Substitutions in an antibody Fv against a YCII-related domain-containing protein

The target was a YCII-related domain-containing protein from Actinomycetaceae.

Target sequence: MSTFAVIYTYDPAQTALTTEVRPRHREFLKMLFDKGALKASGPMAGGRALIVVDAESENKARELLADDPFNKAGVLANVEIAEWTVIYGPWA

Starting Fv, numbered sequentially along each chain: VH: EVQLVQSGAEVKKPGESLRISCKGSGYTFTDFYIEWVRQMPGKGLEWMGDIYPFDSETNYSPSFQGHVTISADKSISTAYLQWSSLKASDTAMYYCARGGEDSGYSFAYWGQGTLVTVSS VL: DIVMTQTPLSLPVTPGEPASISCKSSQSLLNKKDGINYVTWYLQKPGQSPQLLIYWASNRFSGVPDRFSGSGSGTDFTLKISRVEAEDVGVYYCQNRKYFPLTFGQGTKLEIK

Folding the sequences together gives this model.
Amino acid sequence: MSTFAVIYTYDPAQTALTTEVRPRHREFLKMLFDKGALKASGPMAGGRALIVVDAESENKARELLADDPFNKAGVLANVEIAEWTVIYGPWA
Amino acid sequence: EVQLVQSGAEVKKPGESLRISCKGSGYTFTDFYIEWVRQMPGKGLEWMGDIYPFDSETNYSPSFQGHVTISADKSISTAYLQWSSLKASDTAMYYCARGGEDSGYSFAYWGQGTLVTVSS
Amino acid sequence: DIVMTQTPLSLPVTPGEPASISCKSSQSLLNKKDGINYVTWYLQKPGQSPQLLIYWASNRFSGVPDRFSGSGSGTDFTLKISRVEAEDVGVYYCQNRKYFPLTFGQGTKLEIK
């Protein structure tokens, strides 16, 4: 079980669709949080969001987020994902 | 039941400031955008902008950018529309609205409207 | 900005007869990735706030009578009323919900002749 940092970058040409879909995206993340897979999430400056999840591998982290309404609507210009070794933090 | 209740009618002079309000009840206020829509006398509907009260993210129509400010106080479930300096052309009915899950977030719930009259 | 062009602007109708309102957008409102047309129809009855009729071009909102239907895709959308009733009087608006600003059509005033 490892921690992964996932950074979404929103497509600036799709701001209206992103706004339309955001409530369903938030509900999706709330389900993951209630199940204990999501550790943190929130918006970042520059039209981005950080999502922190626990998963067995990068592929499993990707599978965990595959049904995100943002992915289905195609409003993400980029998704970065990396294993993150937590040295200091409330879940370290 | 979902309700949006707006502040009462206003009569103002050009150059005065004004803040009108929209109070949401019957749902979790921070979960949904609040939209603002203008209707000038005898005219159609114009989208002005919106706010997501969870993090105060705002979007403005270019026609209203810099002329109005949209804000929210999530502790009292209230969104605001305000002008620092009213013009006579701001005379209109102003609606707030909210989308719902069962409507694809189209504007399913509307406030009763706030009539703003700006005249000398 | 997306222009939403409604026709006709005025629609006198005999009660019990059908009515049809066209809305054309200056750009496609179909999102090919999810298959949804981001177009909404509202009715504003005299002296009232607008009310939602149709979302995603063809989905009736809860409580809307089934005599109202929406259709179309891409740039051409239609609202139909199969049998007009006196309570259907008012102004009908289409709205673009795919691109900011979320522009409305000019409105179609339906009235009993």

All structures and outcomes here came from a structure prediction model and have not been tested experimentally.

The first design, heavy Y105H in CDR-H3, gave a predicted gain over the start. The tyrosine had rested against P23 and R24 on a target helix, whereas the smaller histidine made no steady contact with the target, so the contacts did not explain the result. Heavy H105 was carried forward.

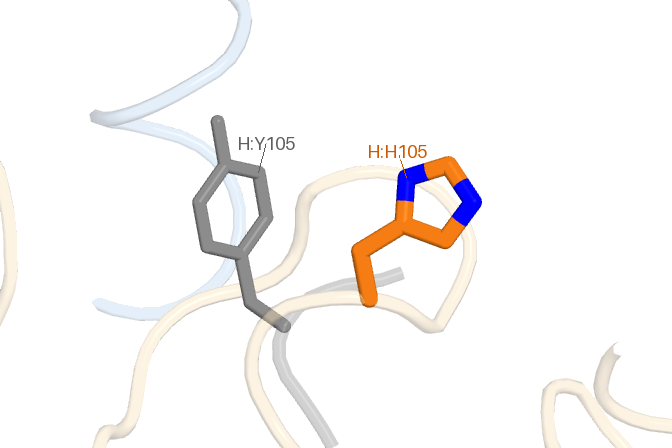
Heavy Y105H with the old binder laid onto the new pose and no target residue near enough to draw; close-ups show the old side chain in gray, the new in orange and target residues in blue. Dashes in these pictures mark polar contacts in a single prediction; a bond that most other predictions lack is treated as absent in the text.

Heavy F54D in CDR-H2 left predicted binding about level with the best design so far. The phenylalanine had lain against target P43, while the aspartate formed a salt bridge with target R26, and heavy Y33 picked up target P23. Trading a nonpolar contact for a charge pair may have been an even exchange, and F54 stayed.

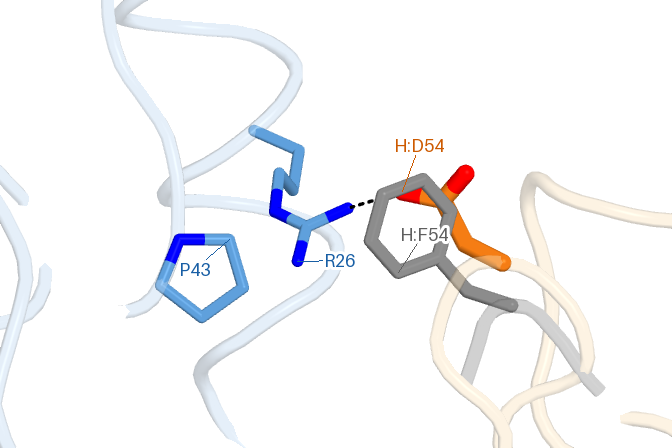
Heavy F54D with target R26 and P43.

Heavy F54Y also performed about the same in silico. With a hydroxyl added, the ring leaned on target R26 instead of P43. Either neighbor offered a reasonable surface for an aromatic ring, and the substitution was not kept.

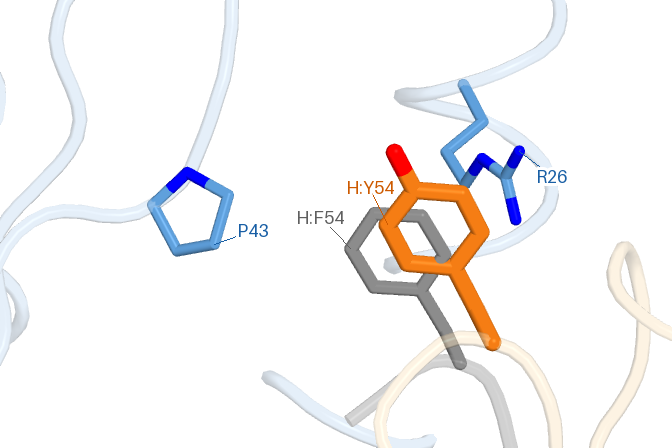
Heavy F54Y with target R26 and P43.

The combination of heavy Y52M in CDR-H2 and light D34S in CDR-L1 was expected to reduce affinity. Heavy Y52 had lain along target R22 and hydrogen bonded to R26, but methionine, with neither ring nor hydroxyl, only grazed P23 and R26. Light S34 gave up the aspartate's contact with target A73, and light Y38 lost target E20. New contacts from heavy D102 to target V21, heavy S106 to E20 and light K33 to the N71 backbone apparently did not compensate. Neither substitution could be blamed alone, and both were dropped.

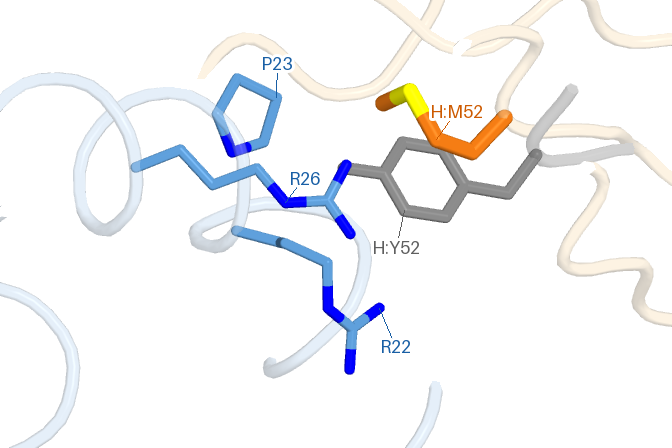
Heavy Y52M with target R22, P23 and R26.

Heavy F32L in CDR-H1 made no real difference to predicted binding. Leucine sat against target P23 just as phenylalanine had, suggesting that this contact did not need an aromatic ring. F32 was retained.

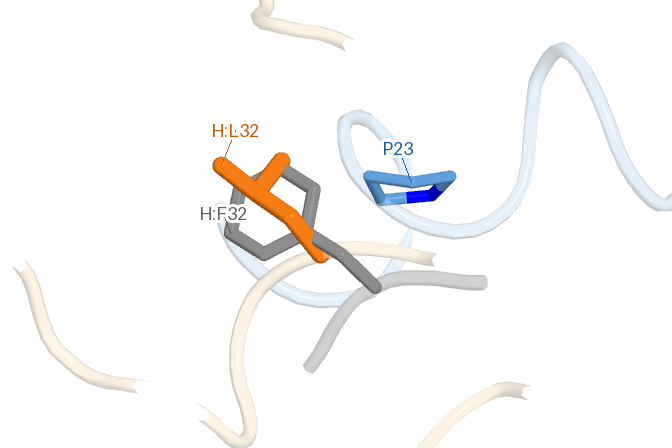
Heavy F32L with target P23.

Pairing light N31F in CDR-L1 with light R97P in CDR-L3 produced a large predicted loss. The model could no longer place the antibody with confidence, so there were no new contacts to interpret. Previously, light N31 had touched target L17 and hydrogen bonded to the A73 backbone, while light R97 had formed a salt bridge with target E20. Phenylalanine's side chain could not make that hydrogen bond, and proline may have distorted its loop, but the effects could not be separated. Both were discarded.

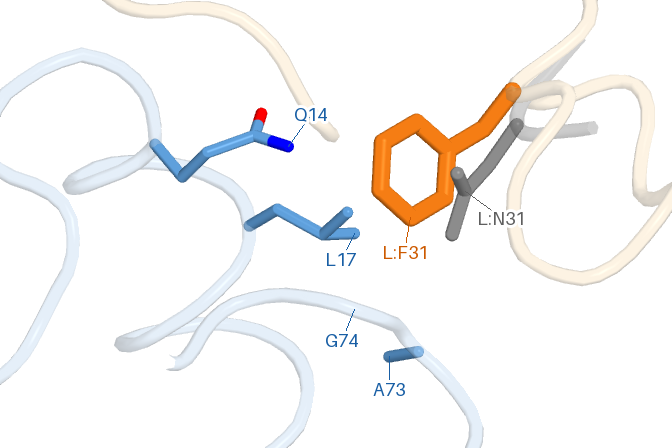
Light N31F, with the variant laid onto the earlier design's pose, beside target Q14, L17, A73 and G74.

With light Y38N in CDR-L1, the antibody was less likely to bind, by the model. The tyrosine had covered target L17 and E20, whereas the short, polar asparagine only brushed L17. A large ring was probably needed to reach this part of the helix, and Y38 stayed.

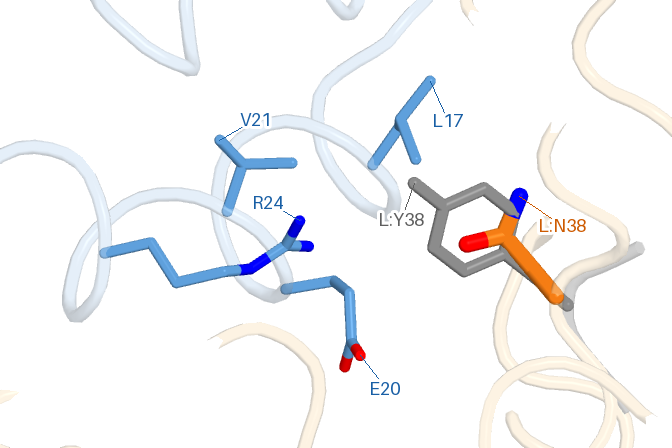
Light Y38N with target L17, E20, V21 and R24.

Heavy Y33D in CDR-H1 outperformed the best design so far in silico. The tyrosine had touched target T19 and hydrogen bonded to R22. Aspartate kept the T19 contact and met R22 with a salt bridge, while heavy E57 lost its own bridge to that arginine. The heavy S103 backbone also gained a hydrogen bond to target E27. A short acidic side chain seemed well placed for the positive charge of R22, and D33 was carried forward alongside H105.

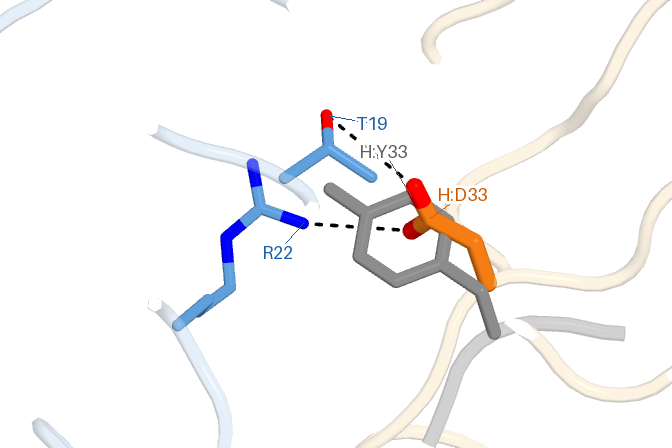
Heavy Y33D with target T19 and R22.

Light D34E brought neither a predicted gain nor a loss. The longer glutamate kept the contact with target A73 and reached R24 for a salt bridge. Heavy E101 gained contact with target E20, and heavy D102 no longer sat near the like charge of target E27, but light K33 lost A73. These shifts added up to no clear benefit, so D34 remained.

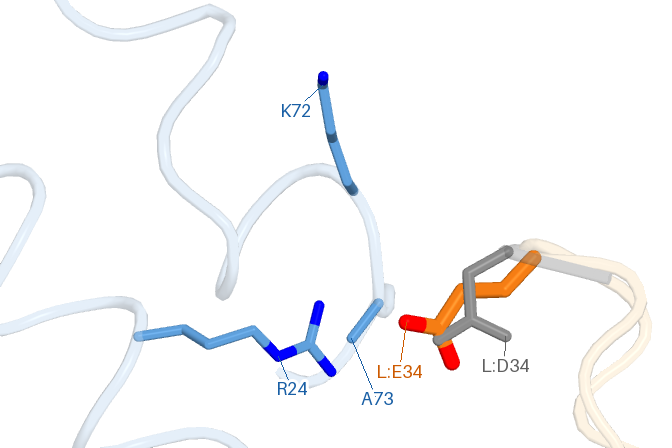
Light D34E with target R24, K72 and A73.

Heavy F54Y, now in the presence of heavy D33, again left expected affinity about unchanged. This time tyrosine rested on target P43 as phenylalanine did, while the heavy S103 backbone lost its hydrogen bond to target E27. The hydroxyl offered no evident advantage and was not kept.

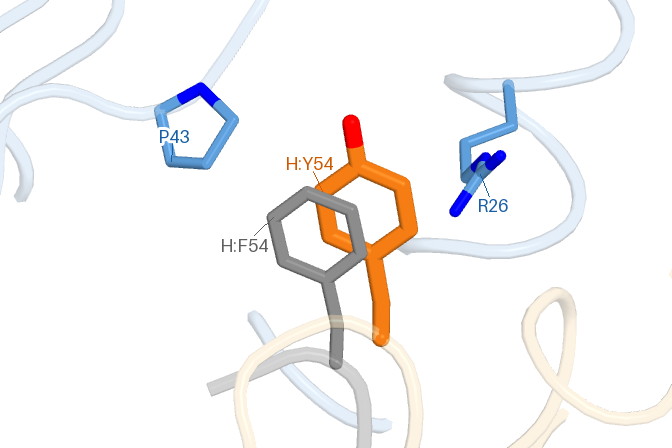
Heavy F54Y with target R26 and P43.

Heavy D33E underperformed in silico. Glutamate touched target T19 and formed a salt bridge with R22 just as aspartate had, so the contacts did not account for the difference. The extra methylene may have made the fit less comfortable or cost more flexibility on binding. D33 stayed.

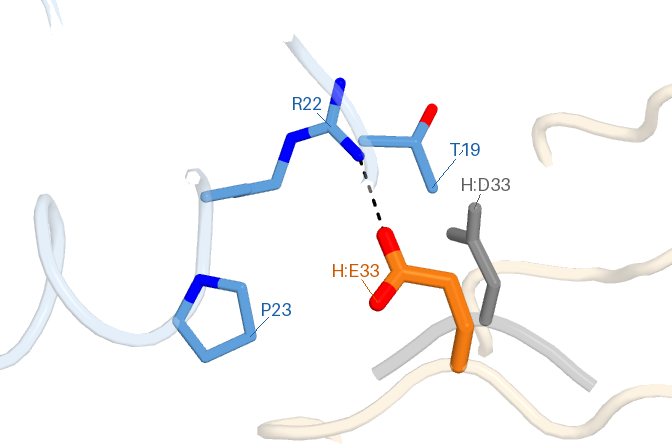
Heavy D33E with target T19, R22 and P23.

Together, heavy D102G in CDR-H3 and light R97I were expected to enhance affinity. Heavy D102 had sat close to the like charge of target E27. Glycine removed that pairing, and its backbone hydrogen bonded to target R24. Light I97 gave up the arginine's salt bridge with target E20 and only skimmed A16 and E20.

The neighboring contacts changed too. Heavy S103 switched its hydrogen bonding from target E27 to E20, heavy G104 replaced heavy E101 in a backbone-to-backbone hydrogen bond with E20, and heavy E57 regained its salt bridge with target R22. Relieving the repulsion and freeing E20 for CDR-H3 could both have helped, but neither substitution was tested alone. Both joined the best design so far.

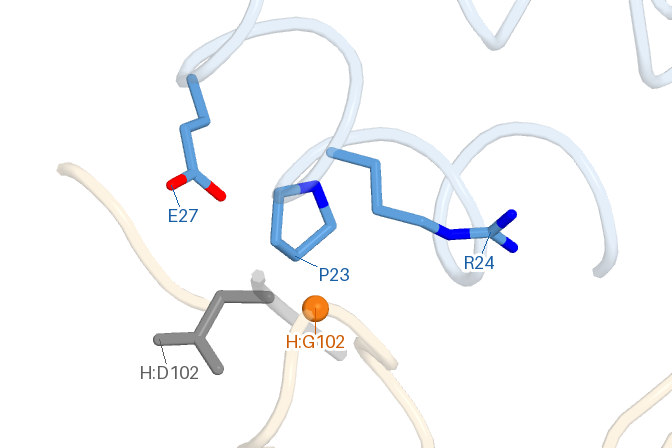
Heavy D102G with target P23, R24 and E27.

Heavy S103D with light I97K gave a predicted loss. Heavy S103 had hydrogen bonded to target E20, whereas aspartate made only a glancing contact with R24. Light K97 just brushed target L17 and formed no salt bridge with E20. Heavy G104 lost its hydrogen bonds to E20, and heavy H105, by now engaged with the target, lost its bond to the A16 backbone. Gains from heavy F54 to target R26, heavy S106 to E20 and light F100 to T19 did not make up for this. An acid beside E20 plausibly unsettled the loop, though the lysine may have contributed, and neither was kept.

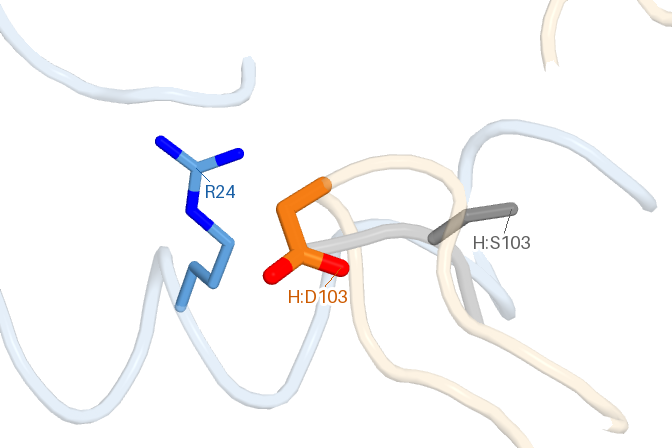
Heavy S103D with target R24, the old binder laid onto the new pose.

By the model, heavy G102L was about as likely to bind as the best design so far. Leucine preserved the hydrogen bond to target R24, which came from the backbone and needed no particular side chain. This suggested that glycine's small size was not essential here, although G102 was retained.

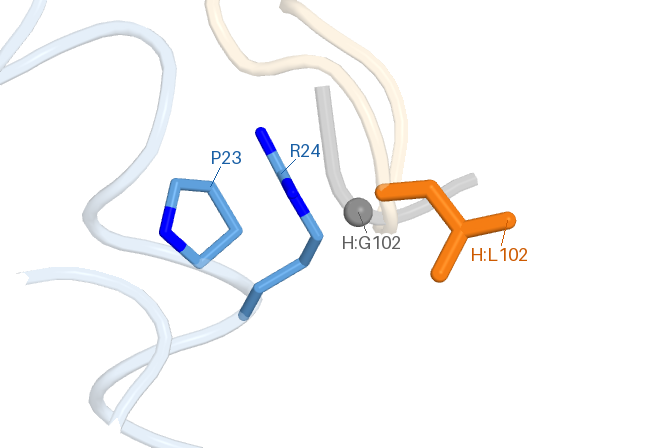
Heavy G102L with target P23 and R24.

Heavy G104H was expected to reduce affinity sharply. Glycine had hydrogen bonded through its backbone to target E20, including to that residue's main chain. Histidine kept a backbone hydrogen bond to E20 and pressed against E20 and P23, but the main-chain pairing disappeared, as did a hydrogen bond from light Y38 to target R24. The side chain probably prevented the loop from lying close against the helix, so G104 stayed.

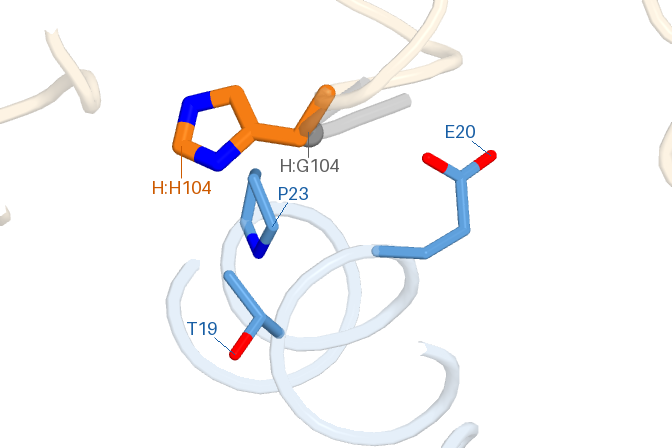
Heavy G104H with target T19, E20 and P23.

Heavy F54Y, tried with heavy G102 and light I97 in place, was once more neutral in silico. Tyrosine made only slight contact with target P43, where phenylalanine had sat more firmly. The position appeared tolerant, and F54 was kept.

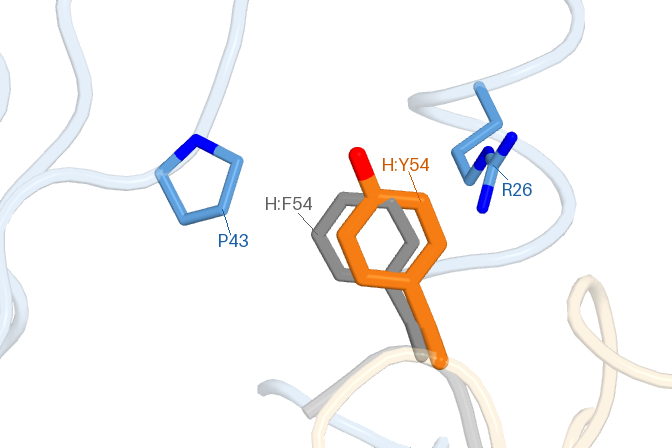
Heavy F54Y with target R26 and P43.

Heavy F32Y produced no appreciable predicted change. Both rings rested against target P23, and the hydroxyl added no new contact. As with leucine earlier, covering the proline seemed sufficient, and F32 stayed.

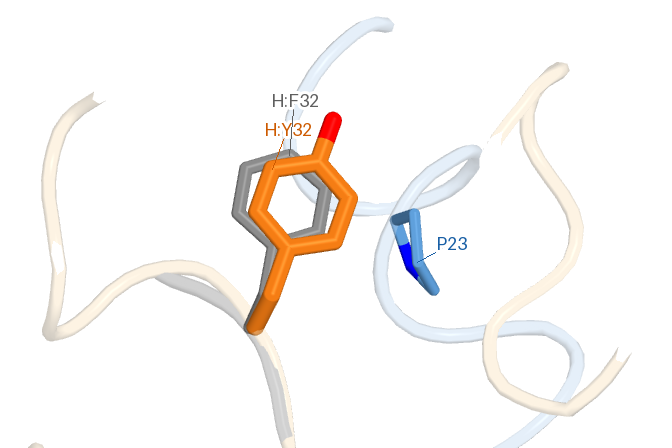
Heavy F32Y with target P23.

The best design overall carried heavy Y33D, D102G and Y105H together with light R97I. It far outperformed the start in silico, and its interface was predicted with confidence.

Final sequence: VH: EVQLVQSGAEVKKPGESLRISCKGSGYTFTDFDIEWVRQMPGKGLEWMGDIYPFDSETNYSPSFQGHVTISADKSISTAYLQWSSLKASDTAMYYCARGGEGSGHSFAYWGQGTLVTVSS VL: DIVMTQTPLSLPVTPGEPASISCKSSQSLLNKKDGINYVTWYLQKPGQSPQLLIYWASNRFSGVPDRFSGSGSGTDFTLKISRVEAEDVGVYYCQNIKYFPLTFGQGTKLEIK

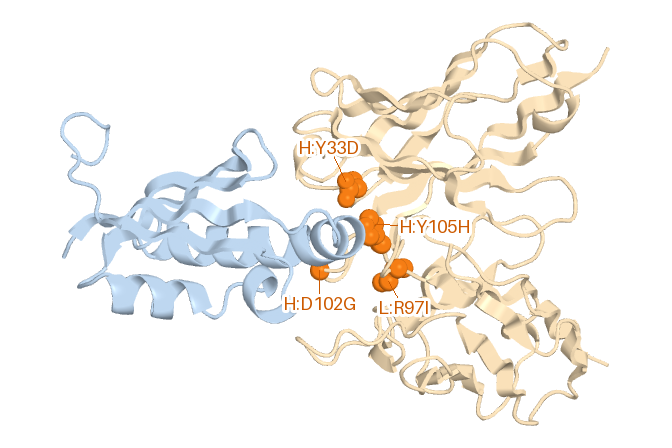
The final complex, with the target in pale blue, the binder in pale orange and side chains that differ from the start as orange spheres.

Overall, the predictions favored a binder that fitted closely along the target helix around T19 to R26. On the basic residues, they favored a short acid at heavy 33 for R22, where aspartate beat both tyrosine and glutamate. It was supported by heavy E57 on R22, heavy D31 on R26 and heavy Y52 against both. Around target E20, they favored hydrogen bonds from CDR-H3, with serine at heavy 103, glycine at 104 and histidine at 105, which ended up bonding to target A16, T19 and E20. Uncharged residues at heavy 102 and light 97 were favored as a pair.

On the light chain, the predictions favored a large ring at 38, where tyrosine covered target L17 and E20 and hydrogen bonded to R24. Light W56 also met E20 and R24, light F100 covered T15 and A16, and light N31 bonded to the A73 backbone, although none of these was varied alone. Heavy 32 and 54 tolerated every replacement tried, and extra salt bridges from heavy 54 or light 34 brought no predicted gain. The clearest things to avoid were bulk at heavy 104, a small side chain at light 38 and a longer acid at heavy 33. With less certainty, the predictions also argued against acids in CDR-H3 close to target E20 or E27, replacing heavy Y52, and phenylalanine at light 31 or proline at light 97.